# Side-chain changes in a nanobody against a Rap1a immunity protein domain-containing protein

The target is a Rap1a immunity protein domain-containing protein from Pseudomonadota.

Target sequence: MKLFLAFILAALIFSNNAYSQRAGIAGGAGANSCSDYLTHRQVQEHQQLELAYVSWIMGFLTGYNMMSSLPQLNSIPEYSAVISYLDRFCRDNSLLTVSDATTCMIGDLGGYRPAKCKLN

Starting nanobody, numbered sequentially along its chain: EVQLVESGGGLVQPGGSLRLSCVGSGRTVFSYGAGWYRQAPGQEPEFLARINALGRTGYADSVKGRFTISRDLAKSTVYLQMDYLKPEDTAVYYCNAFILEELKVAWGQGTQVTVSS

Here is the predicted structure of the unmutated complex.
């Protein structure tokens, strides 16, 4: 009787441990969806939210140029260029994330272009 | 102002070798990454090789196994060793460096490499 309960508890623990983790984690503003980004563009406090997105992206692009062994960006874009790119990308890709947009931005700025960032 | 100067280009036979050098102004010029590109007349610039801030290297498939990038930070110099040269390697070769303080890449003026018999 007591030995049977121990086997049941062990089976329950193994089932819980088999639960998969979330796919991929991007930190900060890069984790936000394109639909969230577009919503944040329209709120009253949009300038503060935009700064969070732009700062995250500029930091990511700078890190790419320092640490990648792949083709590099010729320059890190300014605030307005980043916002214009996000607006265009996110209008067409509302289910993707800001990190997805940044990955494709690298290819458009002369860096490595993943297959997912082709125009098709 | 950052300045990069390439040297070591010239005329070489097919199958031959050349070593290009890129000397930069200042001790930290290549600390955040450097690369080599080439451009033939009427063509887009082609990425060849990069060495990143940690000294890790990457190569285009067209030159992998034949070209080797290296750097000497103490001499403010980046090198491109080019072996088994082919007529298709004829181009102007440019080095570059990522300048962290300016958030942009600095380019050299280029050096001509001609591979012909």
């Amino acid at each position: 009787m007591k030995l049977f309960l121990a086997f049941i508890l062990a089976a329950l623990i193994f089932s819980n441990n088999a639960y998969s983790q979330r796919a991929g984690i991007a930190g900060g503003a890069g984790a936000n969806s394109c639909s969230d980004y577009l919503t944040h563009r329209q709120v009253q406090e949009h300038q503060q939210l935009e700064l969070a997105y732009v700062s995250w992206i500029m930091g990511f692009l700078t890190g790419y140029n320092m640490m990648s062994s792949l083709p590099q960006l010729n320059s890190i874009p300014e605030y307005s260029a980043v916002i214009s790119y996000l607006d265009r990308f996110c209008r067409d890709n509302s289910l993707l994330t800001v990190s997805d947009a940044t990955t494709c931005m690298i290819g458009d700025l002369g860096g490595y272009r993943p297959a997912k960032c082709k125009l098709n | 102002e950052v300045q990069l100067v390439e040297s070591g280009g010239g005329l070489v036979q097919p199958g031959g070798s050349l070593r290009l050098s890129c000397v930069g102004s200042g001790r930290t010029v290549f600390s955040y990454g450097a690369g080599w590109y080439r451009q033939a007349p009427g063509q887009e610039p082609e990425f060849l090789a990069r060495i990143n801030a940690l000294g890790r290297t990457g190569y285009a498939d067209s030159v992998k196994g034949r070209f080797t990038i290296s750097r000497d930070l103490a001499k403010s110099t980046v090198y491109l060793q080019m072996d088994y040269l082919k007529p298709e390697d004829t181009a102007v070769y440019y080095c570059n460096a990522f300048i962290l303080e300016e958030l942009k890449v600095a380019w050299g003026q280029g050096t001509q490499v001609t591979v012909s018999s």

All structures and outcomes here are computed by structure prediction, and none is measured in an assay.

## Ala97→Val and Phe98→Tyr

In the binder's CDR3, Ala97 grazes target Gln72, while Phe98 rests against target Thr62, Asn65 and Met66. With both changed, predicted binding falls below the baseline, which for now is the starting design. No reliable pose emerges. Either the branched valine or the added hydroxyl may crowd the interface.

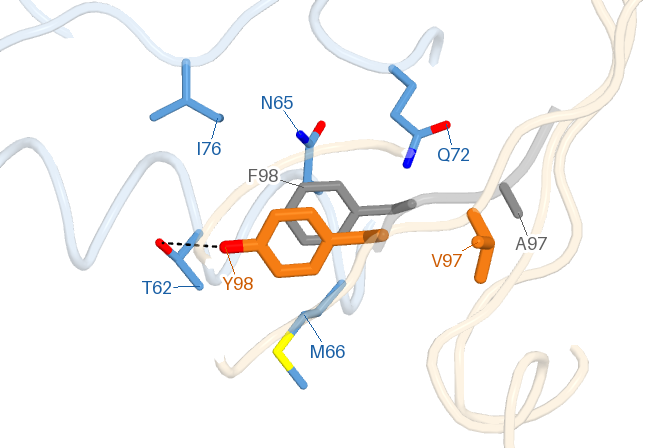
Phe98→Tyr and Ala97→Val near target Thr62, Asn65, Met66 and Gln72, with old side chains gray, new ones orange and target residues blue. Throughout, dashed lines are the polar contacts of just the one model drawn; the text counts only contacts that most of the models share.

## Arg50→Asn and Gly58→Tyr

In CDR2, Arg50 hydrogen-bonds to target Gln72 and the backbone of target Asn65 and Ser68, and touches target Ser69, which binder Gly58 only brushes. These changes yield a looser predicted binder. Its placement is uncertain, and this candidate cannot separate shortening the arginine from adding a ring.

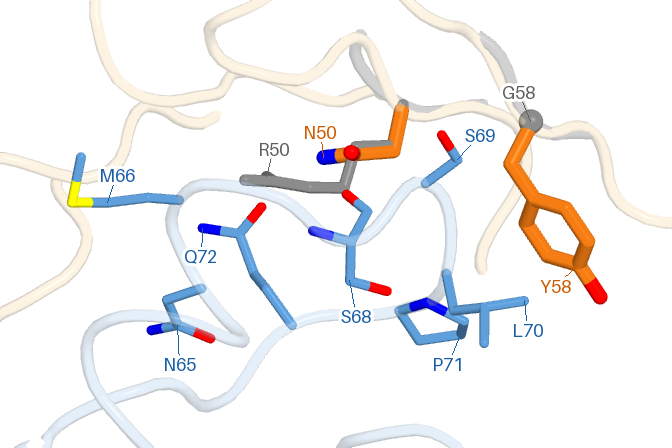
Arg50→Asn and Gly58→Tyr, laid onto the baseline pose, near target Asn65, Ser68, Ser69 and Gln72.

## Tyr32→Gln and Leu103→Val

Tyr32 in CDR1 contacts target Met66. Leu103 in CDR3 lies against target Ile76, and their backbones hydrogen-bond. Modeling suggests that the binder loses affinity upon these changes. The complex is poorly defined, perhaps because both replacements offer less nonpolar surface to hydrophobic partners.

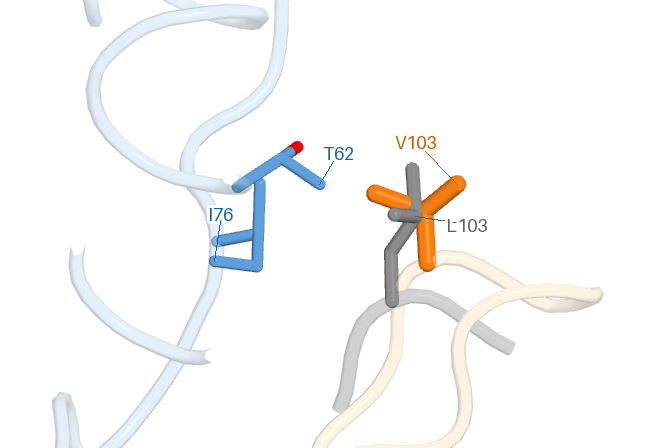
Leu103→Val beside target Thr62 and Ile76.

## Asn96→Tyr

Asn96 in CDR3 makes only marginal contact with target Gln72. When it becomes tyrosine, predicted binding gets worse. No dependable pose is found, so the cause is unclear, though the ring may lack room among its present neighbors.

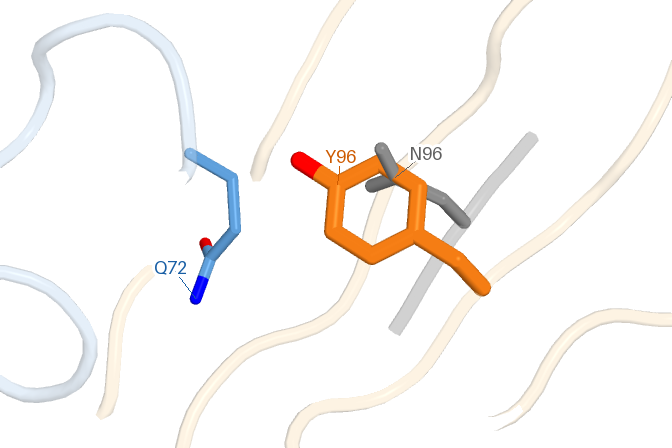
Asn96→Tyr beside target Gln72.

## Phe98→Trp and Leu100→Ile

Binder Phe98 covers target Thr62, Asn65 and Met66, and its CDR3 neighbor Leu100 also touches that methionine. The pair of changes yields a weaker binder in the prediction. The candidate has no settled placement. Both positions stay hydrophobic, which suggests a problem of shape at one or both.

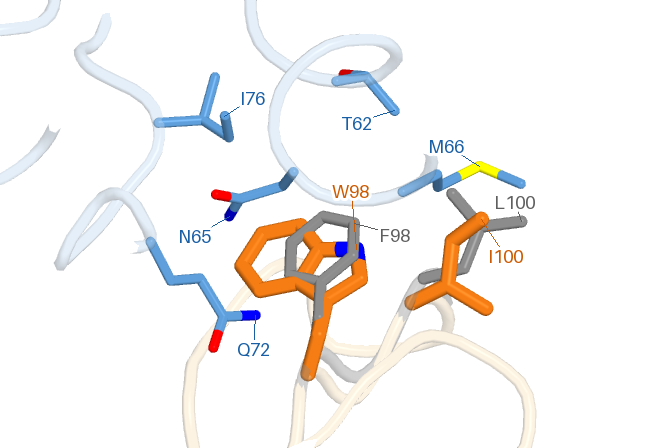
Phe98→Trp and Leu100→Ile near target Thr62, Asn65 and Met66.

## Asn52→Gln and Asn96→Tyr

Asn52 in CDR2 touches target Met67 and hydrogen-bonds to its backbone, while binder Asn96 skims target Gln72. Modeling indicates a loss of affinity with these changes. The binding mode is unresolved. A longer amide could overshoot the backbone, but Asn96→Tyr is already unfavorable alone on this baseline.

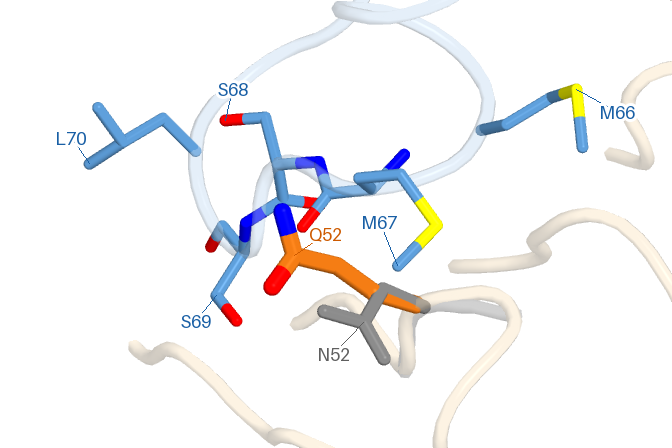
Asn52→Gln, laid onto the baseline pose, near target Met66, Met67 and Ser68.

## Lys104→Leu

Lys104 in CDR3 lies against target Ser75. With leucine here, computed binding gets worse. The model cannot place the binder with confidence. A branched, wholly nonpolar side chain may be a poor neighbor for this polar stretch of target loop.

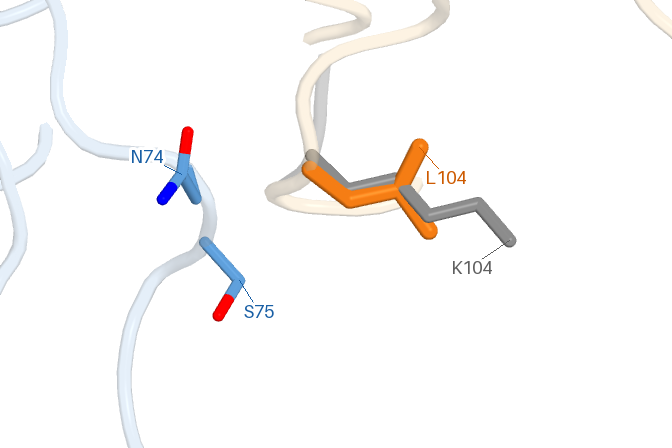
Lys104→Leu beside target Asn74 and Ser75.

## Arg50→Asn

Binder Arg50 reaches across the target, contacting Ser69 and hydrogen-bonding to Gln72 and the backbone of Asn65 and Ser68. Asparagine, applied alone, yields a tighter predicted binder, which becomes the baseline.

Asn50 keeps only the contact with target Ser69. Elsewhere, the binder's framework Tyr37 gains a hydrogen bond to the backbone of target Gln72, and the backbone of binder Arg56 gains one to target Ser69. Binder Val105 loses contact with target Gln72. Removing the long, charged side chain may let the loop settle differently against the nanobody. The result also implicates Gly58→Tyr in the earlier paired loss.

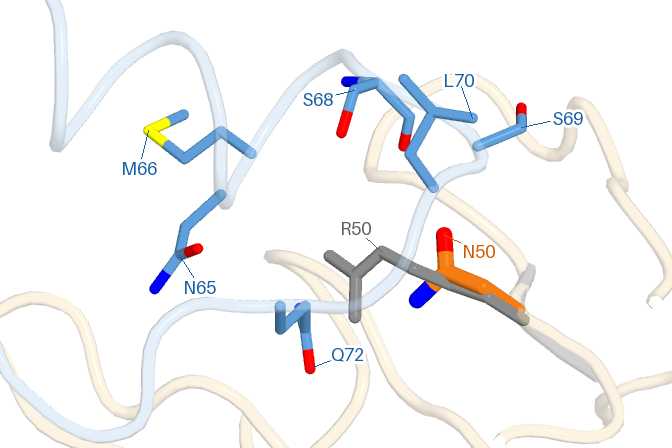
Arg50→Asn near target Asn65, Ser68, Ser69 and Gln72.

## Gly33→Ala and Val105→Ile

Gly33 in CDR1 lies at the edge of contact with target Asn65 and Gln72. Val105 in CDR3 touches target Asn74, and their backbones hydrogen-bond. Modeling suggests a large loss of affinity upon these changes. No credible pose remains. Each adds just one carbon, so space may be tight at one of the sites.

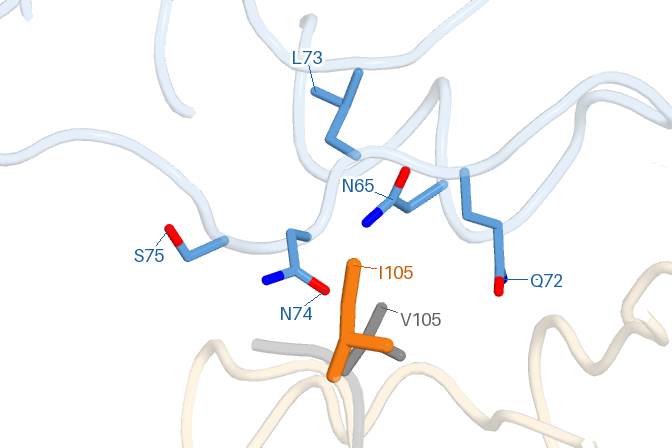
Val105→Ile, laid onto the baseline pose, near target Gln72, Leu73 and Asn74.

## Phe98→Leu

In this baseline, binder Phe98 contacts target Ile76 as well as Thr62, Asn65 and Met66. When leucine replaces it, predicted binding gets much worse. The pose becomes unreliable. Hydrophobicity alone appears insufficient, and the broad, flat ring is probably needed to cover this face of the target helix.

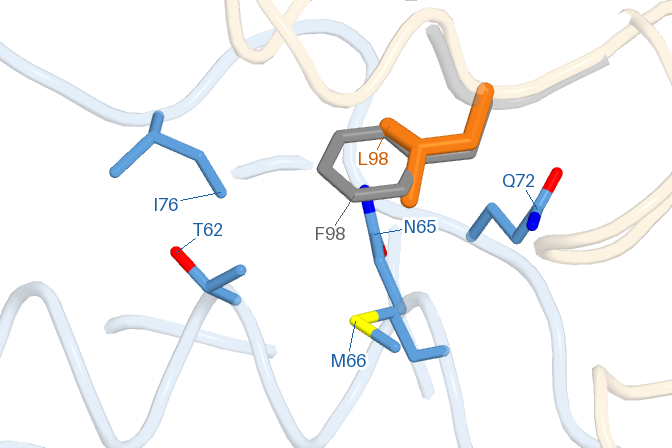
Phe98→Leu, laid onto the baseline pose, near target Thr62, Asn65, Met66 and Ile76.

## Phe98→Trp and Leu103→Phe

Binder Phe98 sits against the target helix and shares target Ile76 with binder Leu103, which also bonds to that residue's backbone. Enlarging both yields a far looser predicted binder. No well-defined complex results. The larger rings may compete for space, although neither change is isolated.

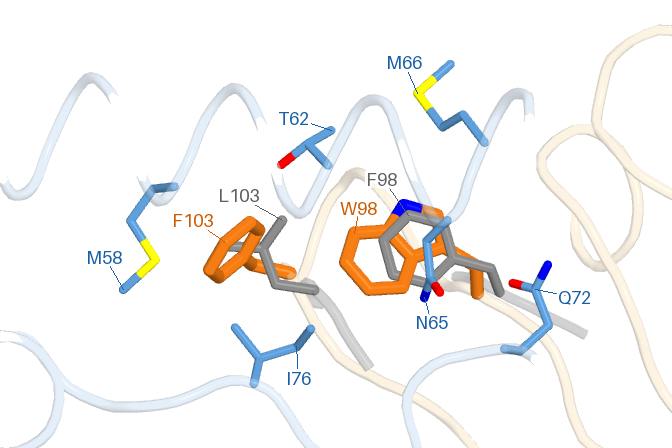
Phe98→Trp and Leu103→Phe near target Met58, Thr62, Met66 and Ile76.

## Glu101→Arg and Val105→Leu

Glu101 in CDR3 has no persistent target contact, while binder Val105 touches target Asn74 and pairs with its backbone. Modeling suggests that the binder gains affinity with these changes, and both enter the baseline.

Leu105 keeps its interactions with target Asn74 and extends to target Gln72 and Leu73. Binder Asn50 gains a hydrogen bond to the backbone of target Ser68, and binder Asn96 gains one to target Gln72, while the bond from binder Arg56 to target Ser69 disappears. Leucine branches farther from the backbone than valine or isoleucine, which may suit this loop. Arg101 also makes no steady contact, but an effect of the charge reversal cannot be excluded.

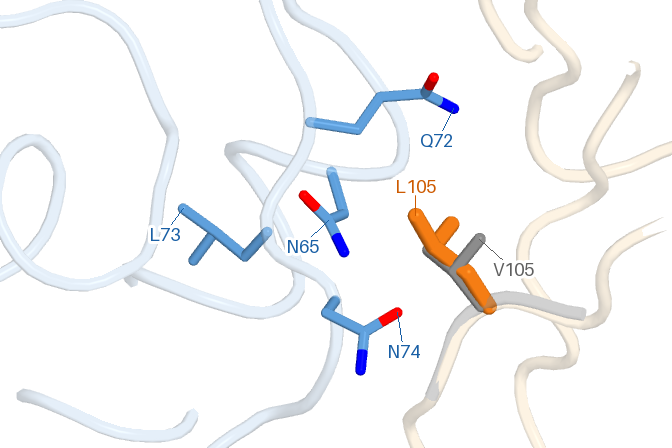
Val105→Leu near target Gln72, Leu73 and Asn74.

## Tyr32→Leu and Leu103→Lys

Binder Tyr32 leans on target Met66, and binder Leu103 meets target Ile76 through both side chain and backbone. With these two changed, predicted binding drops sharply. The binder's position is left uncertain. Losing the ring, placing a charge beside isoleucine, or both could be responsible.

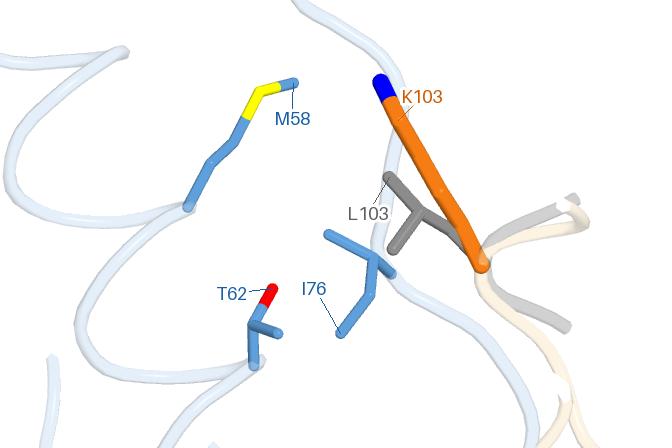
Leu103→Lys near target Met58, Thr62 and Ile76.

## Ala53→Ile and Leu103→Val

Ala53 in CDR2 touches target Met66 and binder Leu103 touches target Ile76, each with a backbone-to-backbone hydrogen bond. The changes yield a much weaker computed binder. There is no trustworthy pose. Both introduce branching next to the main chain, which could disturb these close backbone pairings.

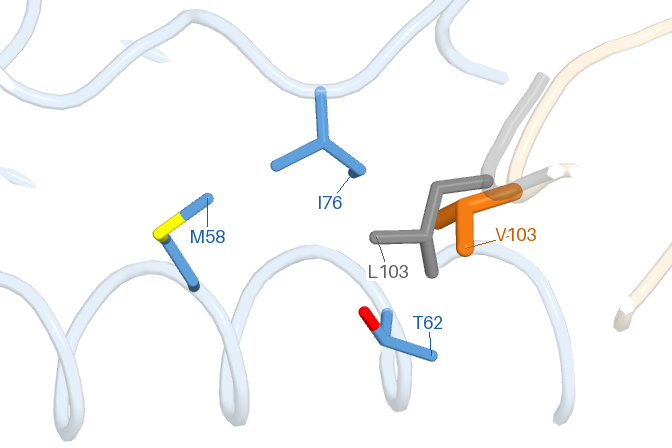
Leu103→Val near target Met58, Thr62 and Ile76.

## Asn96→Tyr and Lys104→Ser

Binder Asn96 now hydrogen-bonds to target Gln72, and binder Lys104 still contacts target Ser75. Modeling suggests a large gain in affinity upon these changes, and the candidate becomes the baseline.

Tyr96 rests against target Gln72 in place of the hydrogen bond, and Ser104 keeps the contact with target Ser75. The binder's framework Phe47 gains contact with target Ser69, to which binder Asn50 now hydrogen-bonds.

Asn96→Tyr is unfavorable in the starting design, so its effect appears to depend on context. Replacing binder Arg50, which also engaged target Gln72, may have made room for the ring. The small, polar Ser104 may also suit the loop better than lysine or leucine. Neither change can take the credit alone.

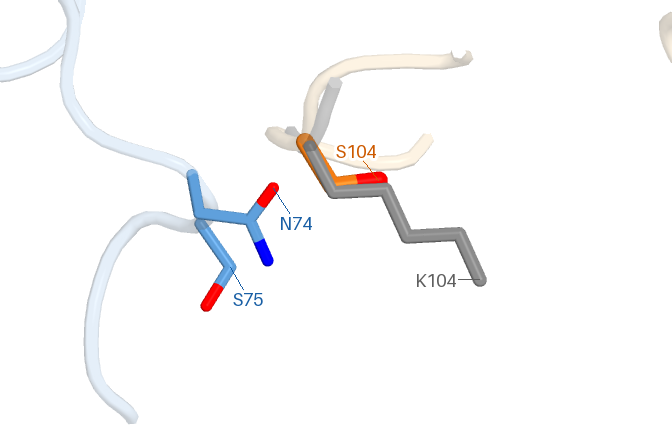
Lys104→Ser beside target Asn74 and Ser75.

## Phe98→Ala

Binder Phe98 continues to span target Thr62, Asn65 and Met66. When it is cut back to alanine, predicted binding gets far worse. No convincing pose survives. As with leucine, the likely cause is lost coverage of the helix, for which the gains elsewhere do not compensate.

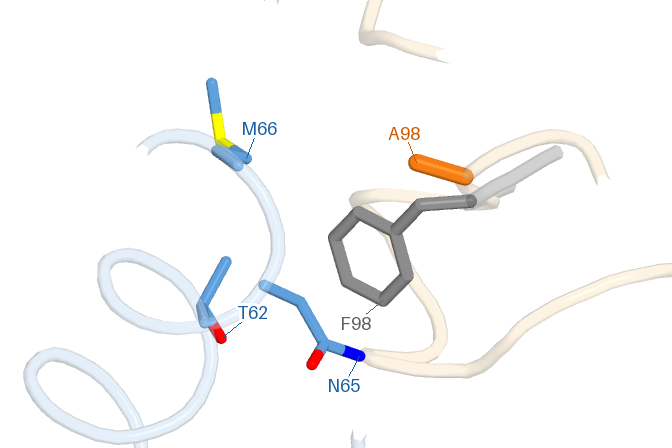
Phe98→Ala, laid onto the baseline pose, near target Thr62, Asn65 and Met66.

## Tyr32→Phe and Thr57→Trp

Binder Tyr32 contacts target Met66, and Thr57 in CDR2 only grazes target Ser69. These changes yield a looser predicted binder. Phe32 keeps the methionine contact and Trp57 remains just as peripheral as threonine, so the contacts do not explain the loss.

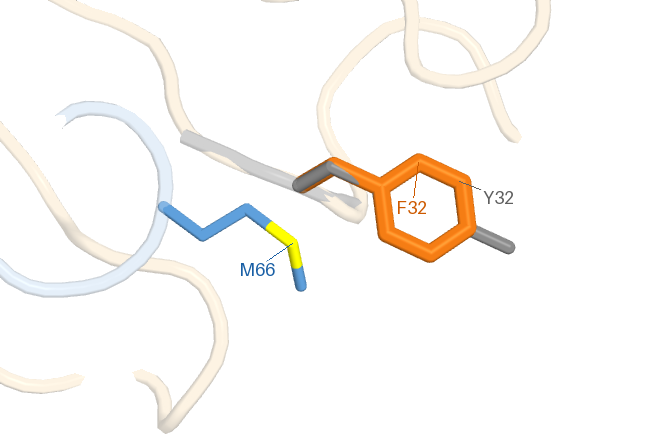
Tyr32→Phe beside target Met66.

## Asn52→Gln and Leu103→Phe

Binder Asn52 touches target Met67 and binder Leu103 touches target Ile76, each hydrogen-bonding to its partner's backbone. Modeling suggests that the binder loses much of its affinity upon these changes. The pose is indeterminate. Either the longer amide or the bulkier ring may exceed the space available.

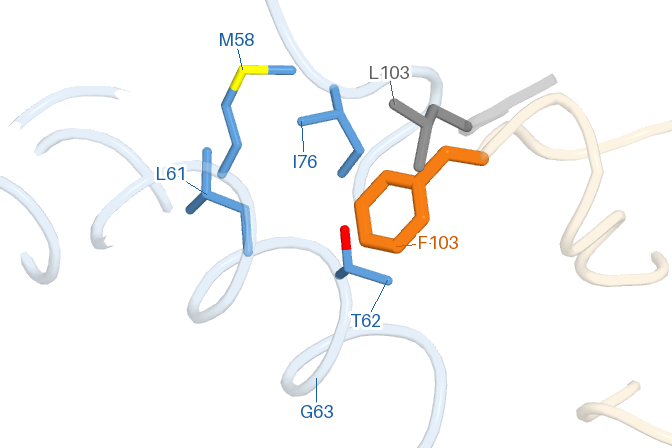
Leu103→Phe, laid onto the baseline pose, near target Met58, Leu61, Thr62 and Ile76.

## The best design

The best design carries Arg50→Asn, Asn96→Tyr, Glu101→Arg, Lys104→Ser and Val105→Leu. It is predicted to bind far better than the start, and its interface is modeled with confidence.

Final sequence: EVQLVESGGGLVQPGGSLRLSCVGSGRTVFSYGAGWYRQAPGQEPEFLANINALGRTGYADSVKGRFTISRDLAKSTVYLQMDYLKPEDTAVYYCYAFILRELSLAWGQGTQVTVSS

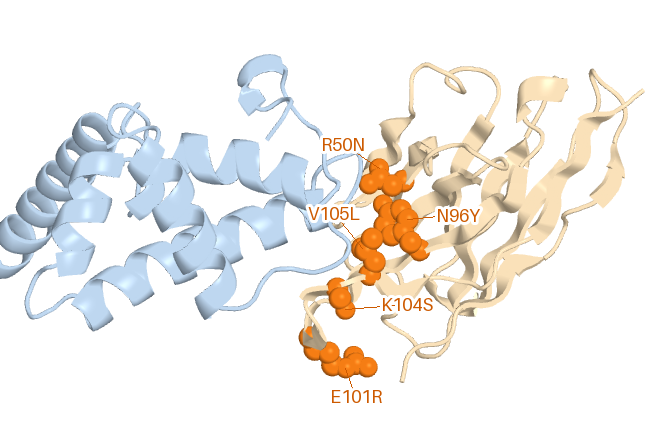
The final complex, with the target pale blue, the binder pale orange and side chains that differ from the start as orange spheres.

## What this target wants from a binder

The predictions favor a binder that covers the target helix around Thr62 to Met67 and follows the adjoining loop from Ser68 to Ile76.

On the helix, they favor phenylalanine at binder position 98. Leucine and alanine each cause large predicted losses, and tyrosine and tryptophan appear only in unfavorable pairs. Binder Tyr32 and Ala53 flank target Met66, while binder Asn52 and Leu54 meet target Met67. Ala53 and Asn52 also bond to the target backbone.

Along the loop, the predictions favor short, polar Asn50 over arginine beside target Ser68 and Ser69, with binder Phe47 against target Ser69, Leu70 and Pro71. Binder Tyr96 suits target Gln72 in the final combination, which includes a small, polar Ser104 beside target Ser75. Binder Leu103 and Leu105 supply nonpolar contact and pair with the backbone of target Ile76 and Asn74, respectively. The binder's framework adds hydrogen bonds from Tyr37 to the backbone of target Gln72 and from Trp107 to target Asn74.

The predictions argue against shrinking binder Phe98 and, in the backgrounds tested, against leucine at 104 or tyrosine at 58. Every candidate that alters binder Tyr32, Asn52, Ala53 or Leu103 also fares worse, though always with a second change present. Overall, they favor keeping the helix contacts and backbone bonds intact while adjusting side-chain size along the loop.